Researcher: How should a nanobody cover a surface where greasy isoleucine, valine and methionine side chains lie among charges of both signs? It must shield the former from water while leaving the latter solvated or paired. That is the problem at this largely helical site on a DUF1330 domain-containing protein from Pseudomonadota.

The target sequence is: MLKNKAAYLLFSFSQSENMKGFGTYARIADVILKKFGGELIIAGANASSISTFEGCWPAETGLSMIQFPSRQHLEDFWNCTEYQEIIEMRTNILKPNFTIGFSNK

The starting nanobody is: QLQLVETGGGLVKPGGSLRLSCVVSGFSISTSIMAWVRQAPGKELEWVSSIGGKSGFTYYEDSVKGRFTISTDNAKNTLYLQMSSLKPEDTAVYYCARLGGYDLPGGNDHWGQGTQVTVSS

Structure prediction before any mutation:
């Protein structure tokens, strides 16, 4: 049997001055992601911590990354009812730029 | 008209128990993220617990885990908070809320008038 490959959910968002409610979202989301073995490994890097060496990175845009034990764990997390019903708590506060999943070879 | 009405608060000694109820009208709790929040004298609102209306999954602030239980009765459109092993630091006004992307009531959020819980010797 092949060794499990870690998978990563990488998401980028427009940062807002009004972060009211994000703390509650983050606590609930953390419980859910842990059910699927998820671990937040990059927590809201922002423009001051992002260097652009090639291409363009939009102003006021943040980045977060969650590691999962497998692509299946990542997809099960994203599609579970628990997470789907709280998505608007996040998107009402942080406007999504993109959200993608990928895995190591 | 949307309404959330909290009841069940009172005065209780440390170690005691209370069950809070929140009767909801105007929307279905079975399709909402419902929460209990509290405000102690002189402090900001603090999230206590939430339940996903669709998933039924429950969430708790660390200081109340193992002591409080959130639940719903969808047929009565009612949210509950069973509180046990109460401590003086649990003293607060407790509010029932529907979360709409904010910690505090406002915008799309709705909450009730609150019910006072006092834990004192």

Numbering runs sequentially along each chain, without an antibody scheme.

Modeller: The structures and the effects on binding are all computed rather than measured, and may be mistaken. Each variant is compared with the baseline, the best design up to that point.

Researcher: What does Tyr59Met do in the binder's CDR2 loop?

Modeller: Predicted binding is far weaker. Tyr59 lies against the target's Ile28, Val31 and Ile32, a hydrophobic patch on a helix, and with methionine the binder cannot be placed reliably. Methionine is hydrophobic too, so the patch probably needs the broad, rigid face of a ring.

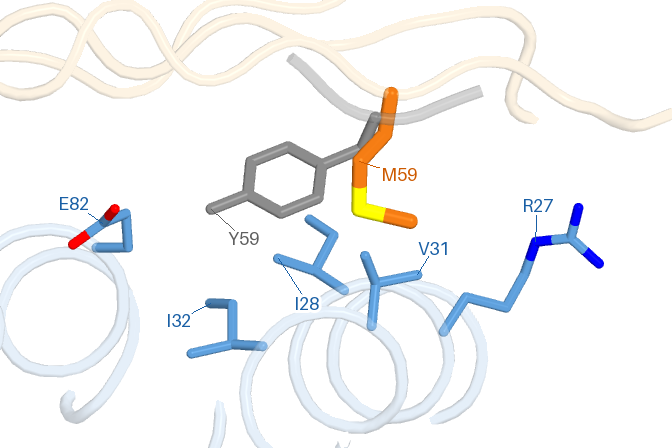
Tyr59Met, with the old side chain gray, the new one orange, and target Arg27, Ile28, Val31, Ile32 and Glu82 blue. Throughout, dashed lines are the polar contacts of just the one model drawn; a bond that most other predictions lack is treated as absent in the text.

Researcher: And Gly53His, in the same loop?

Modeller: Predicted binding is about the same, so glycine stays. Gly53 only grazes target Glu85, while histidine makes a backbone hydrogen bond to it. The ring seems to be accommodated without adding much.

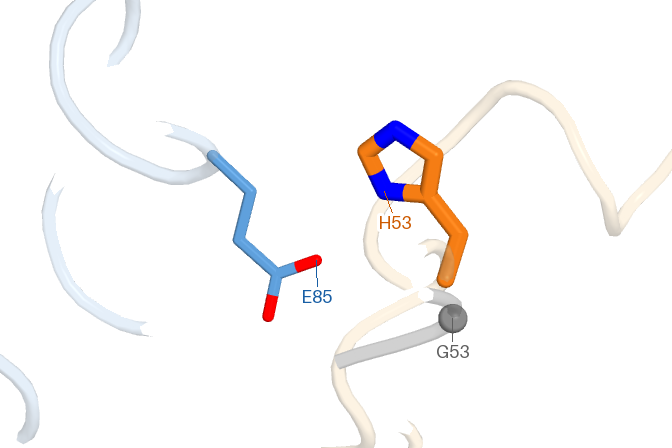
Gly53His beside target Glu85.

Researcher: What about Ser50His, also in CDR2?

Modeller: That variant is far less likely to bind, by the model. The small serine just reaches target Ile28, and histidine leaves the binding arrangement uncertain. There may be too little room here for a ring.

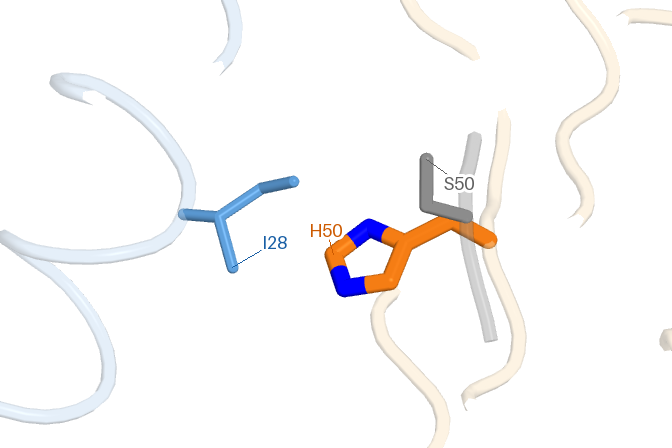
Ser50His beside target Ile28.

Researcher: How does Phe57Glu fare?

Modeller: It weakens predicted binding. This CDR2 phenylalanine rests against target Lys35 and Glu82, whose side chains offer nonpolar stems as well as charged tips. The variant has no dependable placement. Glutamate could in principle pair with the lysine, but it gives up the ring and may repel Glu82.

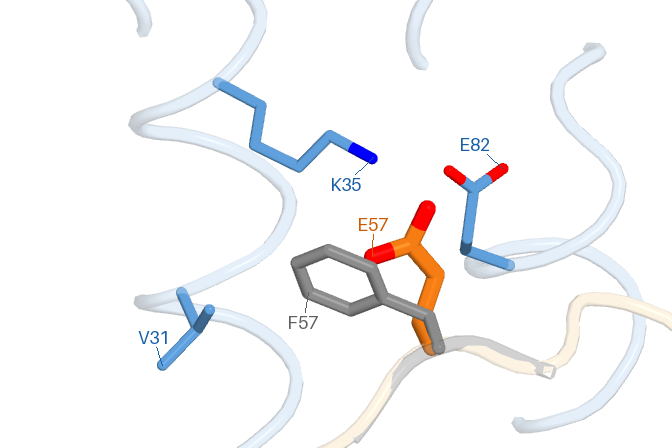
Phe57Glu, laid onto the earlier design's pose, with target Val31, Lys35 and Glu82.

Researcher: Back at binder position 50, what about Ser50Val?

Modeller: Predicted binding is weaker. In place of serine's light contact with target Ile28, there is no clear docking arrangement. Valine might seem a natural partner for isoleucine, but this result and the histidine one suggest that serine's small size or its hydroxyl matters more.

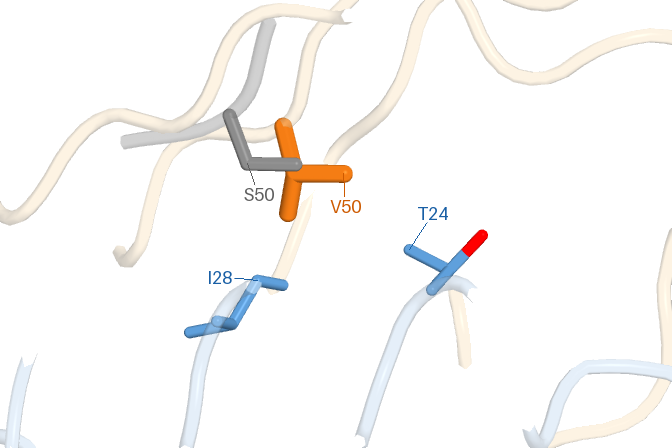
Ser50Val with target Thr24 and Ile28.

Researcher: What happens with Gly53Arg?

Modeller: By the model, binding becomes far less likely. Glycine sits close to target Glu85, yet adding the opposite charge yields no trustworthy complex. Since histidine is tolerated, simply having a side chain is not the trouble. Arginine's length or charge may be, though the contacts cannot settle that.

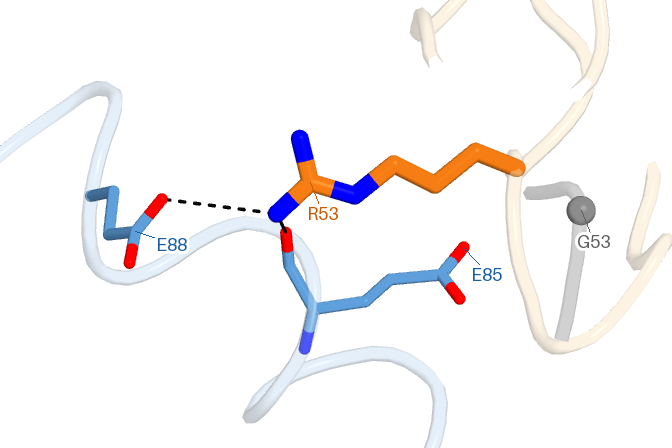
Gly53Arg with target Glu85 and Glu88.

Researcher: And Gly100Arg, in the binder's CDR3?

Modeller: Predicted binding is stronger, and this becomes the baseline. Gly100 makes a backbone hydrogen bond to target Asn92. Arginine keeps it and adds a salt bridge with target Glu88. The gain plausibly comes from reaching a complementary charge without disturbing the existing bond.

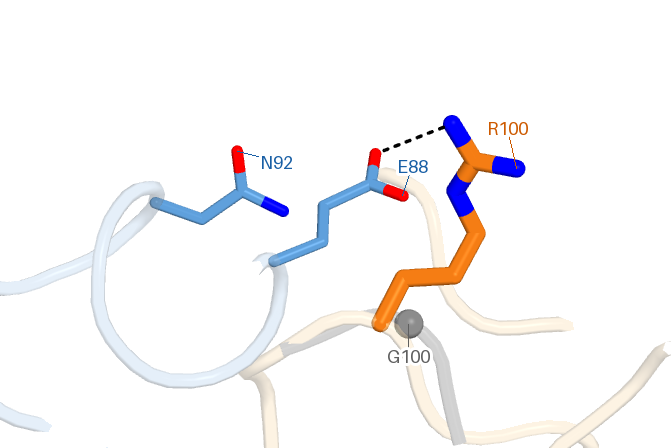
Gly100Arg with target Glu88 and Asn92.

Researcher: With that carried forward, what does Gly101Ile do next door?

Modeller: The variant is less likely to bind, by the model. Glycine skims target Lys20, Gly21, Met89 and Ile93. Isoleucine settles against target Glu88 and Asn92, with a backbone hydrogen bond to the latter, and binder Lys54 gains contact with target Glu85. However, binder Arg100 loses its backbone bond to Asn92. The added bulk may shift the loop at a cost the new contacts cannot repay.

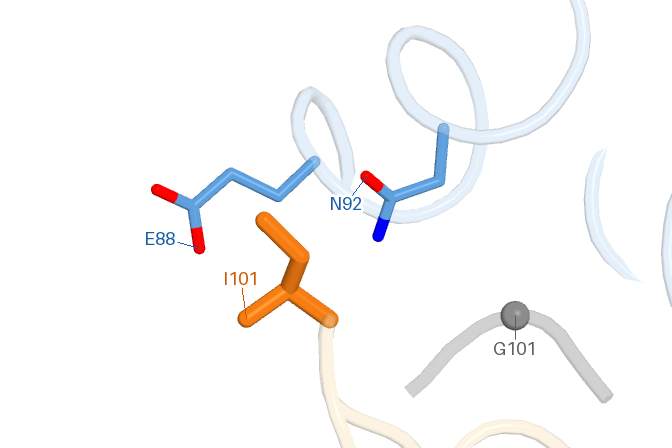
Gly101Ile, with the old binder laid onto the new pose, near target Glu88 and Asn92.

Researcher: Returning to CDR2, how about Tyr59Arg?

Modeller: Predicted binding falls sharply. Tyrosine covers target Ile28, Val31 and Ile32, whereas the arginine variant finds no reliable position. Those hydrocarbon side chains offer nothing to a charge, so covering them with arginine would probably be costly.

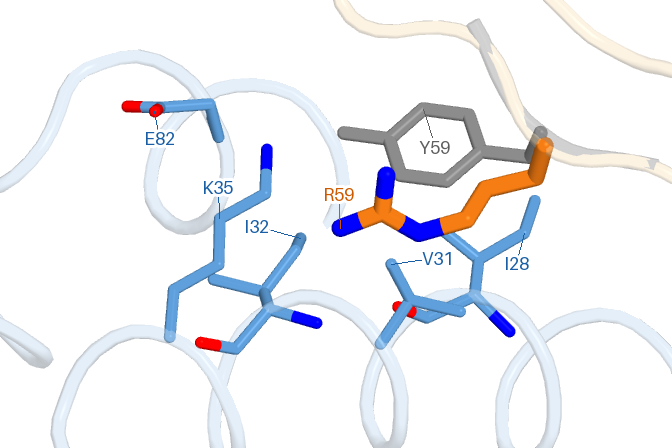
Tyr59Arg, laid onto the earlier design's pose, with target Ile28, Val31, Ile32, Lys35 and Glu82.

Researcher: And Tyr59Met on the present baseline?

Modeller: Again, predicted binding is far weaker. Without the ring on that hydrophobic patch, the binder's placement is uncertain. The salt bridge from binder Arg100 apparently cannot compensate, and tyrosine stays.

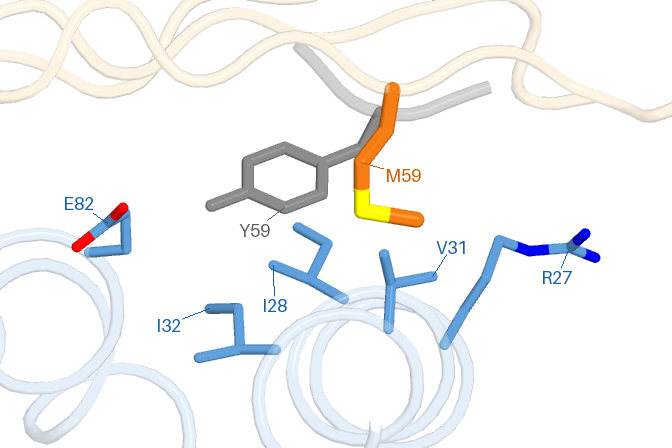
Tyr59Met with target Arg27, Ile28, Val31, Ile32 and Glu82.

Researcher: What does Leu104Gly do in CDR3?

Modeller: It makes the design more likely to bind, by the model, and joins Gly100Arg in the baseline. Leucine leans on target Lys20, while glycine has no lasting target contact, and the salt bridge from binder framework Glu61 to target Arg27 also disappears. These losses do not explain the gain. Perhaps glycine lets the loop adopt a less strained shape.

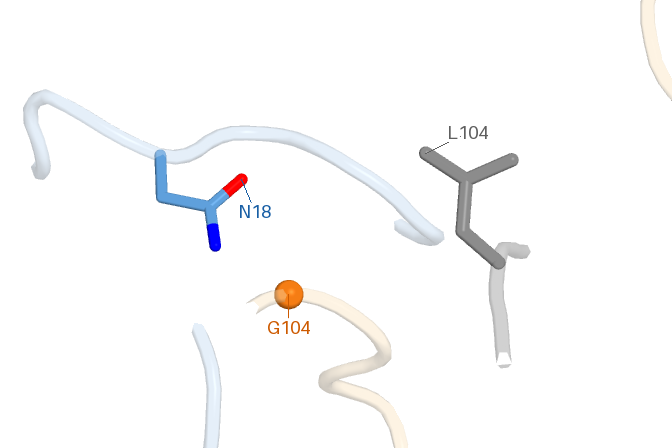
Leu104Gly, with the old binder laid onto the new pose, and target Asn18.

Researcher: How does Gly101Ile behave in this altered loop?

Modeller: Predicted binding is much weaker. Isoleucine trades glycine's glancing contacts for packing against target Asn92. Binder Arg100 again loses its backbone bond to Asn92, binder Ile33 in CDR1 parts from target Met89, and binder Tyr102 stops packing against target Asn18. One bulky side chain seems to unsettle contacts in two loops.

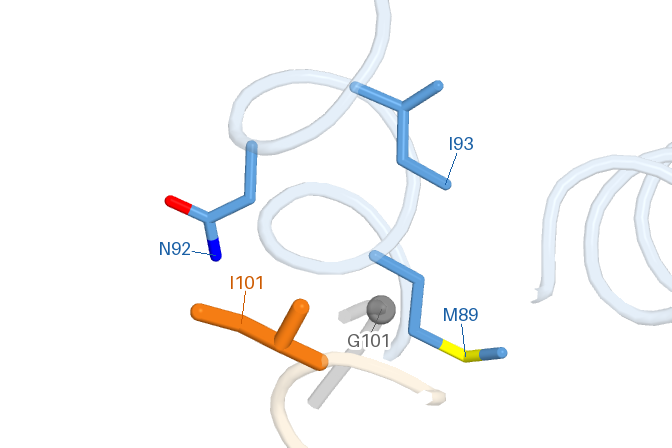
Gly101Ile with target Met89, Asn92 and Ile93.

Researcher: What about Asp103Gln, further along CDR3?

Modeller: Predicted binding hardly changes, and the baseline keeps aspartate. Asp103 lies against target Lys20, while glutamine only brushes Lys20 and neighbouring Gly21. An acid suits a nearby lysine, but the attraction seems to count for little here, perhaps because water screens it.

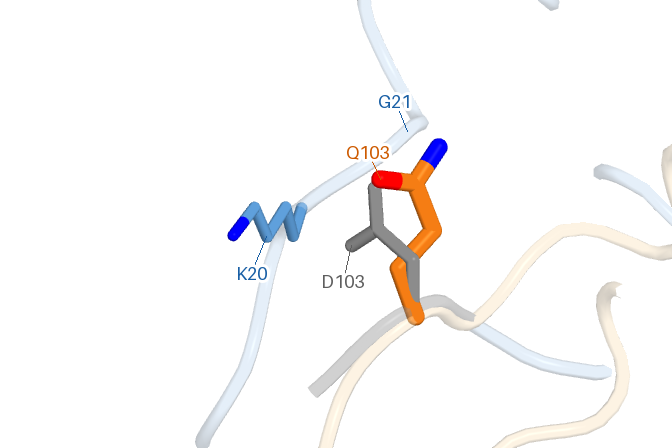
Asp103Gln with target Lys20 and Gly21.

Researcher: And Phe57Asp in CDR2?

Modeller: By the model, this variant is far less likely to bind. The ring that meets target Lys35 and Glu82 is gone, and no convincing complex emerges. As with glutamate, lost packing and repulsion from Glu82 are both plausible causes, and these mutations do not separate them.

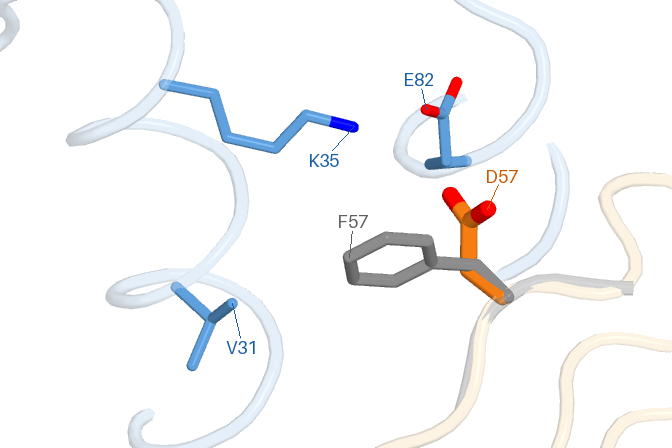
Phe57Asp, laid onto the earlier design's pose, with target Val31, Lys35 and Glu82.

Researcher: What does Gly101Ala do?

Modeller: Predicted binding weakens. Glycine's faint contacts with target Lys20, Gly21, Met89 and Ile93 become faint contacts with Glu88, Met89 and Asn92, and binder Ile33 loses its packing against Met89. Even a methyl group carries a cost, suggesting that this position needs glycine's close approach or backbone freedom.

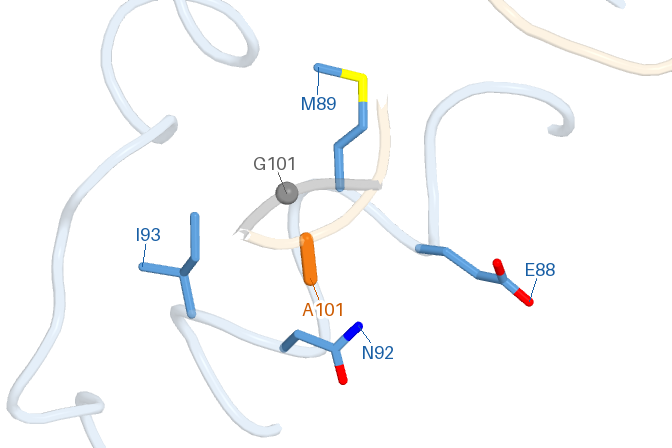
Gly101Ala with target Glu88, Met89, Asn92 and Ile93.

Researcher: And the neighbouring mutation, Tyr102Gly?

Modeller: Predicted binding is stronger, so the baseline takes it on. Tyrosine packs against target Asn18 and hydrogen-bonds to it, whereas glycine merely grazes target Lys20. Meanwhile, binder Glu61 regains its salt bridge with target Arg27. Removing the ring may let the whole binder sit better, outweighing the local loss.

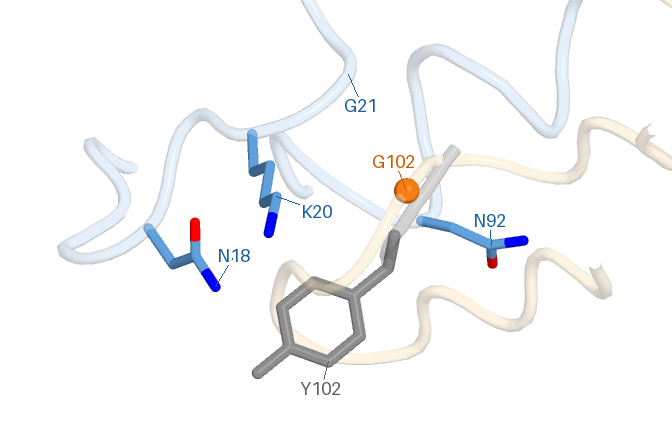
Tyr102Gly with target Asn18, Lys20, Gly21 and Asn92.

Researcher: How does Lys54His fare in CDR2?

Modeller: The model makes it less likely to bind. Both residues form a backbone hydrogen bond to target Glu85, and histidine adds contact with target Thr81, so the contacts alone do not account for the drop. Lysine's positive charge may suit this acidic stretch better than a mostly neutral histidine.

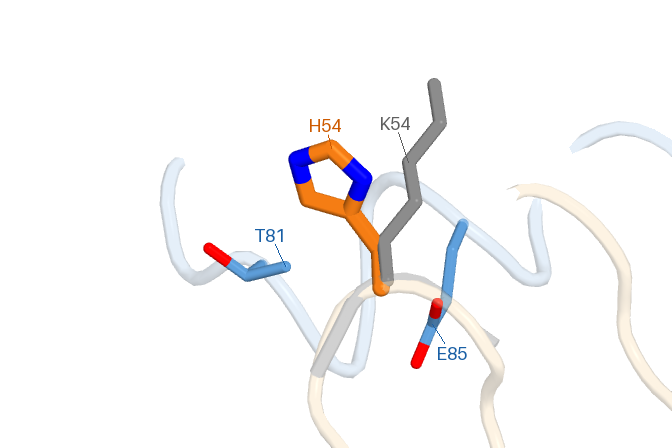
Lys54His with target Thr81 and Glu85.

Researcher: And Ser55Thr beside it?

Modeller: Predicted binding is far weaker. Serine nestles against target Thr81 and Glu82, with both a backbone and a side-chain hydrogen bond to target Glu85. Threonine keeps those bonds and the Thr81 contact, but packs against Glu85 instead of Glu82. Its extra methyl may crowd the helix, although so modest a shift does not fully explain so large a loss.

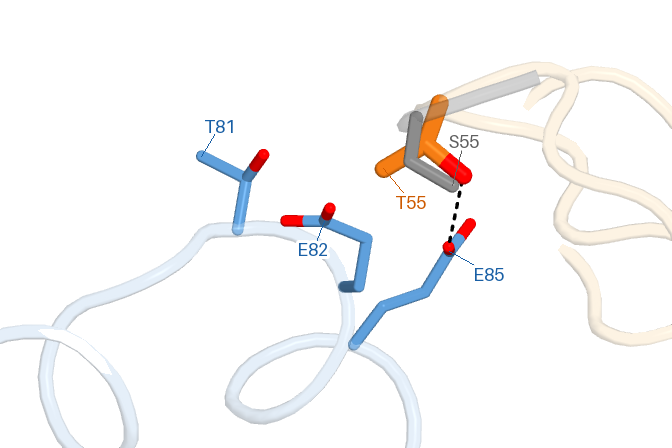
Ser55Thr with target Thr81, Glu82 and Glu85.

Researcher: Which design ranks best overall?

Modeller: Gly100Arg/Tyr102Gly/Leu104Gly. By the model, it is far more likely to bind than the starting nanobody, and its interface is predicted with confidence.

Its sequence is: QLQLVETGGGLVKPGGSLRLSCVVSGFSISTSIMAWVRQAPGKELEWVSSIGGKSGFTYYEDSVKGRFTISTDNAKNTLYLQMSSLKPEDTAVYYCARLRGGDGPGGNDHWGQGTQVTVSS

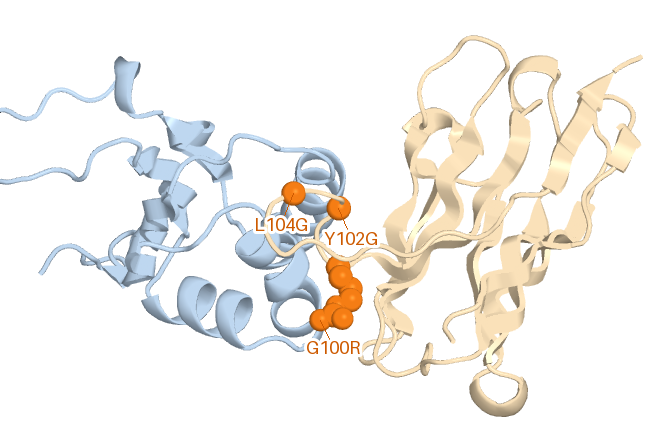
The whole final complex, with the target pale blue, the binder pale orange, and side chains that differ from the start as orange spheres.

Researcher: So what does this target want from a binder?

Modeller: The predictions favor aromatic rings in CDR2, with Tyr59 over target Ile28, Val31 and Ile32, and Phe57 against target Lys35 and Glu82. Binder Gly53, Lys54 and Ser55 hydrogen-bond to target Glu85, with lysine preferred at 54 and a small hydroxyl side chain at 55. In CDR3, they favor Arg100 reaching target Glu88 while keeping its backbone bond to Asn92, together with glycines at binder positions 101, 102 and 104. Binder Asp103 pairs with target Lys20, though glutamine does about as well on an earlier baseline.

Around these, binder Ile33 and Leu99 cover target Met89, and framework Trp47 meets target Thr24 and Arg27, with binder Glu61 pairing with that arginine. No variant tests those binder positions.

The predictions argue against methionine or arginine at binder position 59, acids at 57, arginine at 53, and extra bulk at 50, 55 or 101. An added contact seems to help only when the rest of the interface still fits.